Target, Tyrosine specific protein phosphatases domain-containing protein: MYRFAPASENETIVYGSARPEYNDEKVLQWIEFMQSQGIKRVCCLLTQKKLKKYSNLLDLYQKEFGLKKVCWAPIEDFNLIDSRLLIQNILPFLSEANRQNEKVLVHCSAGIGRTGQVLTAWLVYERGFTNQSAISTVMRIKRNPYEFIVTSAMKGQNPKTAIAQFNSILDDCRIFGENNR

Starting nanobody, numbered sequentially along the chain: EVQLVESGGGVVQPGGSLRLSCAASGFTLDIFFMYWYRQAAGIERELIASISPDGIIGYVDSVKGRFTISRDNSENTMYLQMNSLRAEDTGLYYCARLDIDISDDSKNSVSAELYWGQGTLVTVSS

Folding the sequences together gives this model.
Amino acid sequence: MYRFAPASENETIVYGSARPEYNDEKVLQWIEFMQSQGIKRVCCLLTQKKLKKYSNLLDLYQKEFGLKKVCWAPIEDFNLIDSRLLIQNILPFLSEANRQNEKVLVHCSAGIGRTGQVLTAWLVYERGFTNQSAISTVMRIKRNPYEFIVTSAMKGQNPKTAIAQFNSILDDCRIFGENNR
Amino acid sequence: EVQLVESGGGVVQPGGSLRLSCAASGFTLDIFFMYWYRQAAGIERELIASISPDGIIGYVDSVKGRFTISRDNSENTMYLQMNSLRAEDTGLYYCARLDIDISDDSKNSVSAELYWGQGTLVTVSS
């Protein structure tokens, strides 16, 4: 349901999922589901264009979870995550959830590509995973952080180069995590 | 025993159509990123179309609207429908599978390689 799952088998804080359907009643059911799973914080990766298909998704998140419990960090569909957005916004938000022992949910549209990238970065940043083990872990739960390769190819980028860019982002996350402990 | 076999190339007049096939064996095609590349004489292979395991399709601008990538999972075959062909579309057409190596747990780097078919020749000539 929703592709709702933790970042890894042993992960107790950071979860990933798809978005709710574009329907007010389904959004309310989605919020009740997250609360039933003990989710206390939400990181939404949807763009403003996609958010406009909902009546008031972010406002509802803020109302139901609290203003400081919601992070909006938009990433274009099928795009590689910006390392500044990840290091300056997303990872600090997840790190605060972890420090408070509160479950946090990260979602994009399908719960596969963008969510997969963030969950991979979290495992490298805070859980000591290698790049390979983090990627294989999120792929075992049917996420694919490499979906951005399609968009990179449209710009004429070799897929080997695109994979190297994601490796570099994960290396930066590891270094950032080590420096903040 | 992984193999990619392209077929369907030939000689066609400008404005014509061809349908290329990429028959895969030794692996399940729909769990990999798959590509069509082409190579004109004297230049490097260029990407023209891609399809992800989840069915997300991409085209470079030069073929967008004229070429259509598809796959038939029951035949383990990928296709390239080429319409409105132009002289600059002449070249050797390859299908390729992206191999991502995540099996080496001792490294923080993930490597990737393309596995190529042998190619099929398309000639657009009046």

All structures and binding effects described here were computed rather than measured.

## Variant 1: G58D, Y59M, N108R

The predicted consequence of G58D, Y59M and N108R for complex formation was a large loss against the start, the initial running best. In CDR2, G58 and Y59 had grazed target M154, while N108 in CDR3 had hydrogen-bonded to target N131 and R174. The variant could not be placed reliably. An arginine beside R174 might be repelled, but no mutation was isolated.

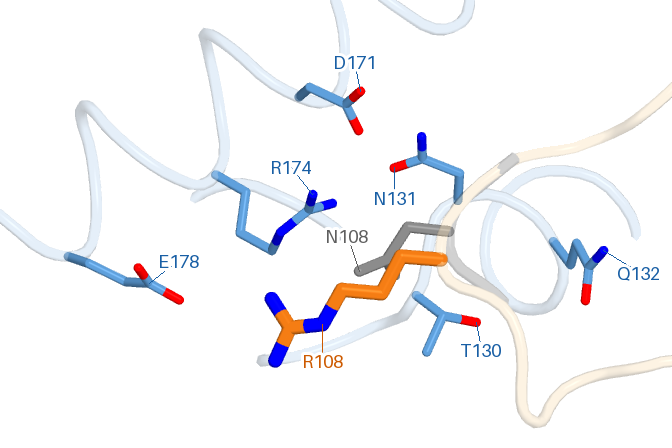
N108R, with the old side chain gray, the new one orange, and target residues including N131 and R174 blue. Each close-up shows one of several predicted models, with close polar atoms joined by dashes; the text counts only contacts that most of the models share.

## Variant 2: G58N, V110P, S111K

With G58N, V110P and S111K, predicted binding suffered badly. Binder V110 had rested against target Q132 and I163, its backbone bonded to N167; G58 made only light contact and S111 none that lasted. No dependable complex emerged. Proline lacks a backbone NH and might have broken that bond, though the other mutations could have contributed.

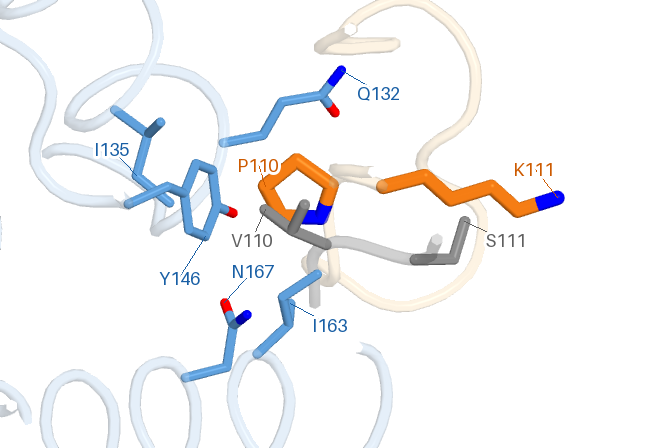
V110P and S111K with target Q132, I163 and N167.

## Variant 3: N108D

N108D probably left the binder holding the target far less tightly, according to the prediction. The asparagine had lain against target T130 and hydrogen-bonded to R174. Aspartate might seem a natural partner for arginine, yet it gave no credible binding mode. The site may need the amide's hydrogen-bond donor, or nearby target D171 may disfavor another negative charge.

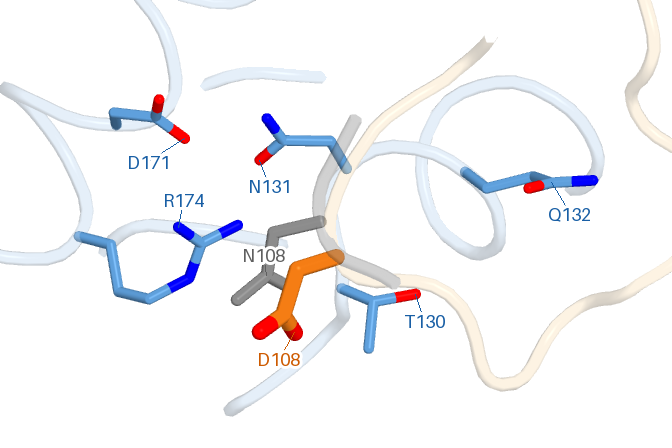
N108D with target T130, D171 and R174.

## Variant 4: I100L

The I100L mutant looked like a wash in the model and was not kept. Leucine met target Y146 and I163 just as isoleucine had, suggesting that this CDR3 position accepts either hydrophobic shape. Backbone hydrogen bonds appeared from binder D101 to target Q132, and from binder D105 and K107 to target T130, without a net benefit.

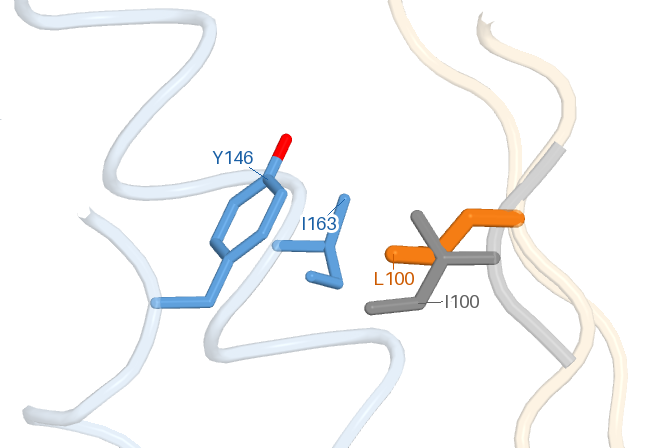
I100L with target Y146 and I163.

## Variant 5: N108Y

For N108Y, the computed effect on complex formation was a loss. The variant's position on the target was uncertain, leaving no new contacts to inspect. A bulky ring plausibly could not reproduce the compact amide's fit among target T130, N131 and R174.

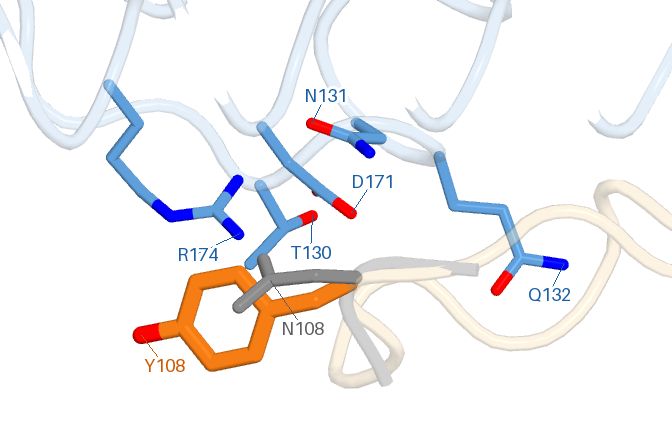
N108Y with target T130, N131 and R174.

## Variant 6: D54P, Y59R, L98F

As for D54P, Y59R and L98F, modelled binding suffered severely. Binder D54 had sat near the like-charged target E147, Y59 had brushed target M154, and L98 in CDR3 had leaned on target P159. Any relief from removing the acid was apparently outweighed, but without a trustworthy complex the cause remained unassigned.

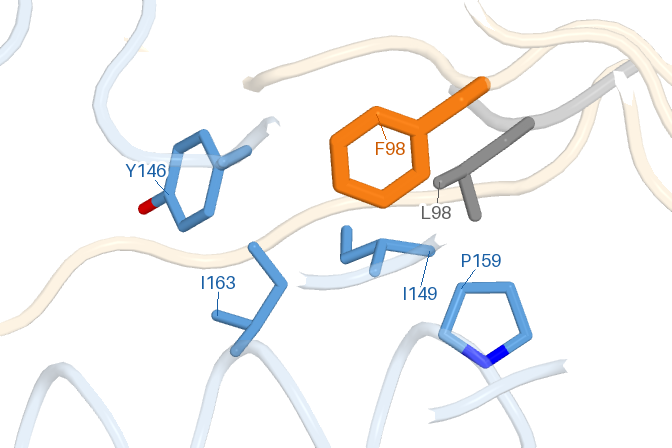
L98F with target I149, P159 and I163.

## Variant 7: I56L, N108Y, S109K

Together, I56L, N108Y and S109K were predicted to leave the binder much less tightly bound. I56 in CDR2 had covered target F78 and V150, and the binder's S109 backbone had bonded to target Q132. No reliable arrangement was found. N108Y alone had cost less, so one or both companions probably added to the damage.

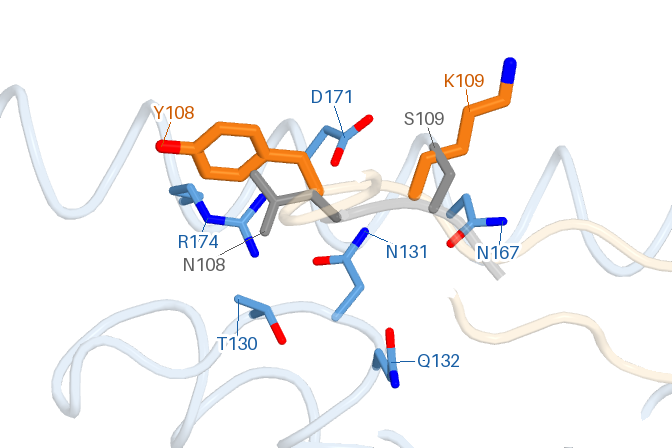
N108Y and S109K with target N131, Q132 and R174.

## Variant 8: Y35V, I102H, V110A

The Y35V, I102H and V110A mutant looked like a long step backward in the prediction. Y35 in CDR1 had contacted target P159, I102 in CDR3 target S136, and V110 target Q132 and I163. The variant found no settled placement. Shrinking two side chains and making another more polar may have removed too much hydrophobic surface.

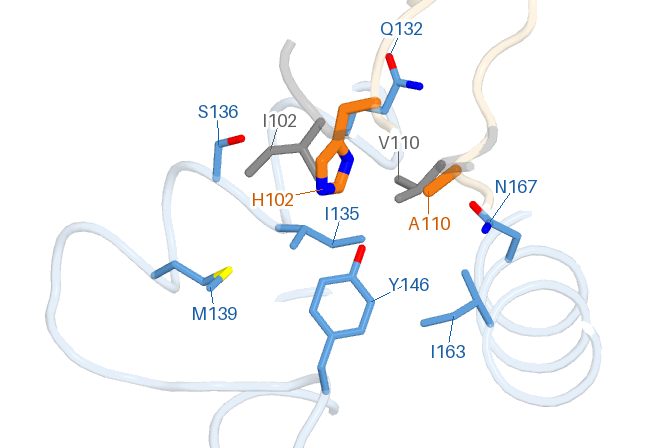
V110A and I102H with target Q132, S136 and I163.

## Variant 9: P53I, S111P, L114I

The expected result of P53I, S111P and L114I was a large loss in complex formation. Of these binder residues, only L114 had touched the target steadily, at P159. No convincing complex resulted. Altered loop shape or a poorer fit at P159 could have been responsible; the contacts did not distinguish them.

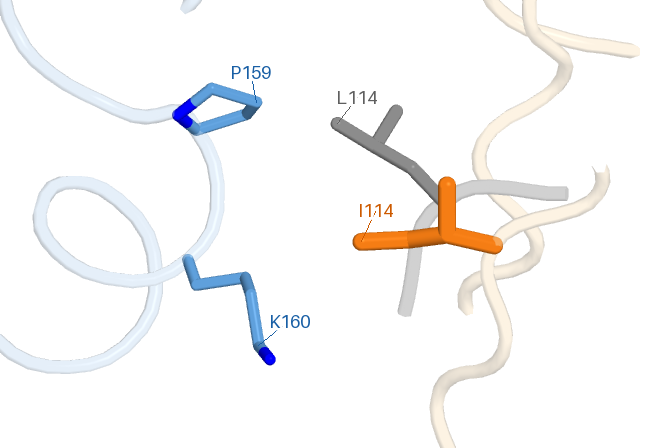
L114I, laid onto the earlier design's pose, with target P159 and K160.

## Variant 10: I56M, N108Q, V110L

On the matter of I56M, N108Q and V110L, predicted binding suffered. Each mutation preserved chemical character but lengthened a side chain already in contact, with target F78, R174 and I163 respectively. The variant's binding mode was unresolved, hinting that length mattered at one or more of these sites.

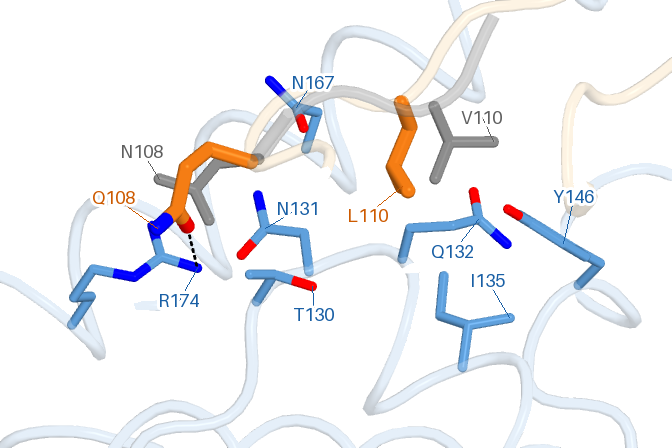
V110L and N108Q with target Q132, N167 and R174.

## Variant 11: L98V, D104Q, V110A

By computation, L98V, D104Q and V110A probably left the binder with a much looser hold. No reliable placement was obtained. Shorter side chains at binder 98 and 110 may have fallen short of target P159 and I163. Binder D104 had bonded to target Q132 through its backbone, making that mutation harder to interpret.

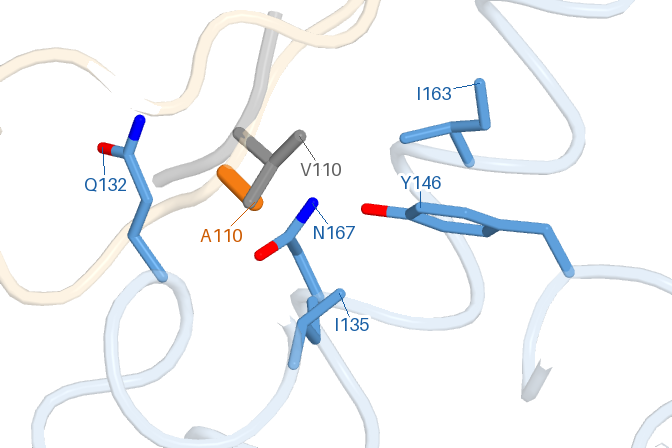
V110A with target Q132, I163 and N167.

## Variant 12: G58I

The G58I mutant looked like a large improvement in the model and became the running best. Where glycine had only skimmed target V150 and M154, isoleucine nestled against both, plausibly burying this hydrophobic patch. Elsewhere, binder D105 met target S133, while binder V110 lost target I163. The D105 and K107 backbones also bonded to target T130, although those bonds had appeared with I100L without a gain.

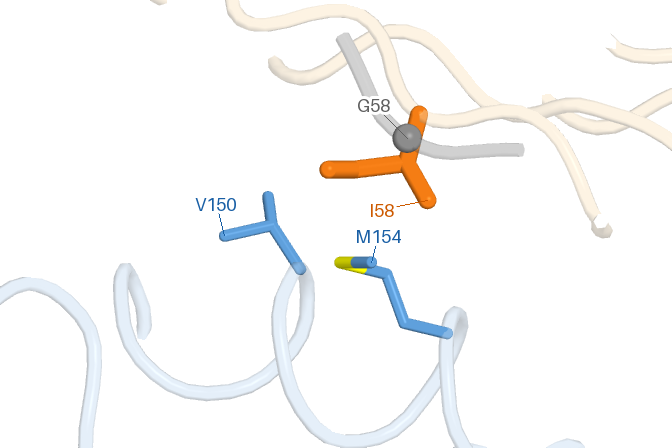
G58I with target V150 and M154.

## Variant 13: D54R, I102L, S111P

Adding D54R, I102L and S111P brought a predicted gain in complex formation, and all three joined G58I in the running best. Binder R54 replaced a like-charge pairing with a salt bridge to target E147 and also lay against target I112. L102 kept its predecessor's contacts with target Q132 and I135 but lost S136, and P111 just reached target Q132.

The charge reversal offered the clearest chemical explanation, though it was not tested alone. Proline at 111, part of the unsuccessful variant 9, was evidently tolerated here.

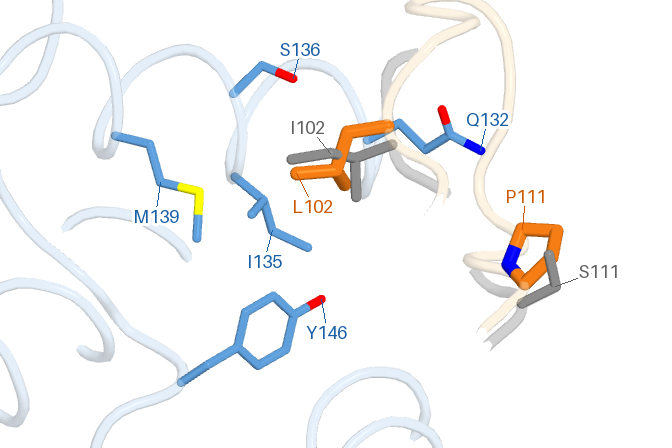
I102L and S111P with target Q132, I135 and S136.

## Variant 14: R54S, V110T, L114I

With R54S, V110T and L114I, computed binding suffered heavily against the new running best. Serine could not keep the salt bridge to target E147, threonine added polarity where valine had met target N167, and isoleucine changed the branching beside target P159. No dependable complex was available to apportion the loss.

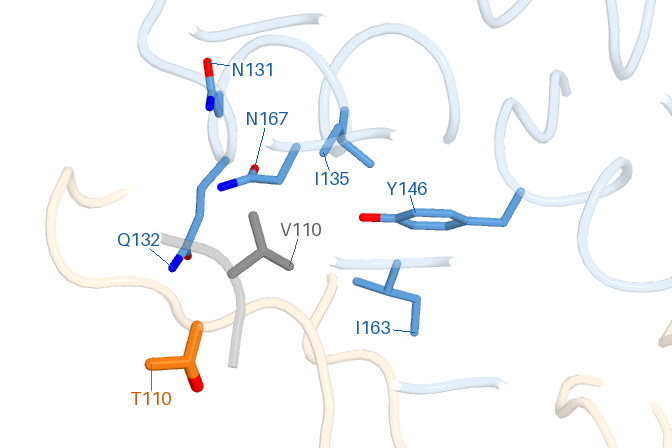
V110T, laid onto the earlier design's pose, with target I163 and N167.

## Variant 15: L98F

On its own, L98F was predicted to leave the binder far less tightly bound. The ring retained leucine's contacts with target P159 and I163 and added I149. Other contacts appeared too, but binder I56 lost target V150, I100 lost target I163, and the S103 backbone lost its bond to target Q132. The extra bulk probably shifted the binder, which may also have hurt variant 6.

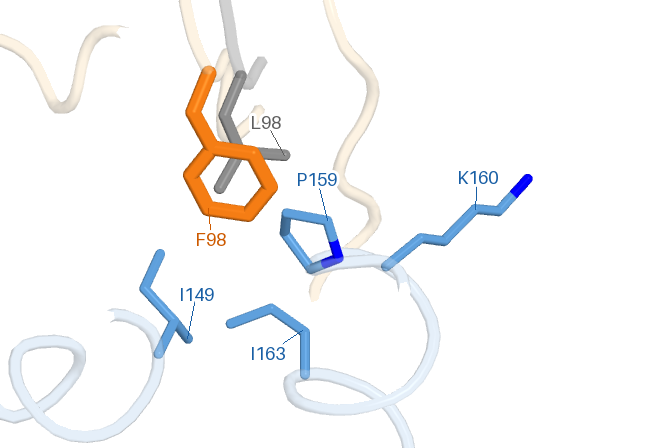
L98F with target I149, P159 and I163.

## Variant 16: D101E

The D101E mutant looked like a major step backward in the model. Binder D101 had made a backbone hydrogen bond to target Q132; glutamate made no lasting target contact, and binder S103 lost its bond to Q132 as well. Since the charge was unchanged, the shorter aspartate may have helped shape CDR3 for those bonds.

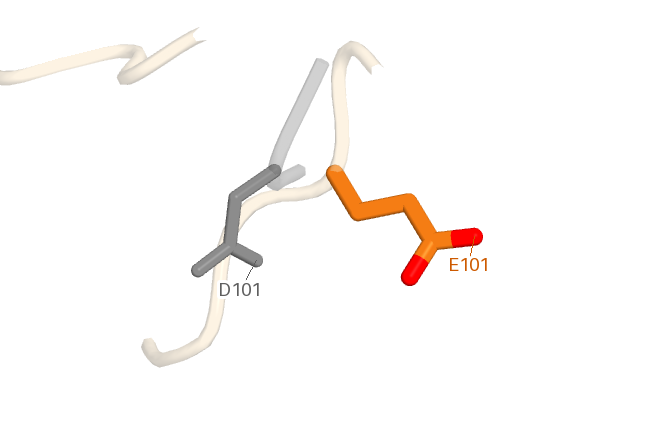
D101E, with no target residue close enough to be drawn.

## Variant 17: I58G

The predicted consequence of I58G for complex formation was a gain, and the mutation was kept. Glycine again only grazed target V150 and M154, while binder V110 recovered its contact with target I163. The local contacts did not explain why undoing a helpful mutation also helped. The preference at 58 apparently depended on the mutations introduced in variant 13.

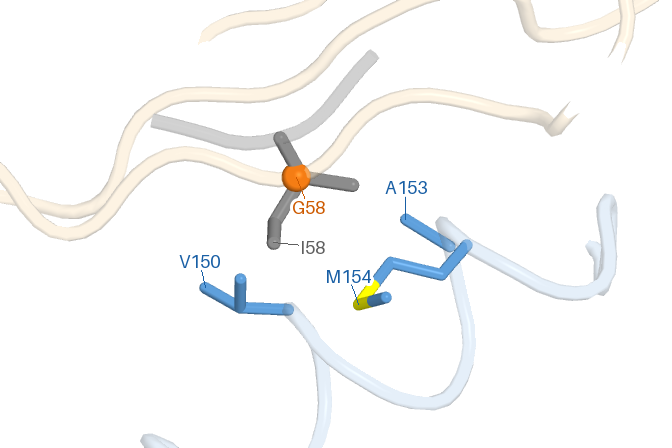
I58G with target V150, A153 and M154.

## The best design and the target's preferences

Variant 17 was the best overall, carrying D54R, I102L and S111P relative to the start. It was predicted to bind far better than the start, with a confidently modelled interface.

Final sequence: EVQLVESGGGVVQPGGSLRLSCAASGFTLDIFFMYWYRQAAGIERELIASISPRGIIGYVDSVKGRFTISRDNSENTMYLQMNSLRAEDTGLYYCARLDIDLSDDSKNSVPAELYWGQGTLVTVSS

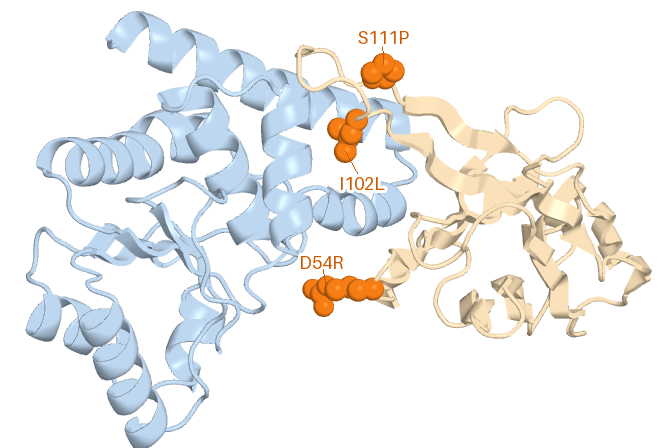
The final complex, with the target pale blue, the binder pale orange, and the side chains changed by D54R, I102L and S111P as orange spheres.

The predictions favored a CDR3 that presented its backbone to target T130, N131 and Q132, with aspartate at binder 101 and asparagine at 108, the latter hydrogen-bonding to target R174. Medium-sized aliphatic side chains suited the neighboring surface: binder L98 and L114 at target P159, isoleucine or leucine at 100 against target Y146 and I163, L102 at target I135, and V110 at target I163 and N167.

Outside CDR3, the favored design kept aromatic F33 and Y35 against target Y146 and P159, L47 against target A153, and I56 against target F78 and V150. Complementary charges paired binder R54 with target E147 and binder E113 with target K160. The choice between glycine and isoleucine at 58 depended on the rest of the sequence.

The predictions argued against replacing binder N108, lengthening D101 or putting phenylalanine at 98. Mutations at binder 110 and 114 also fared poorly, though they were only ever tested alongside others.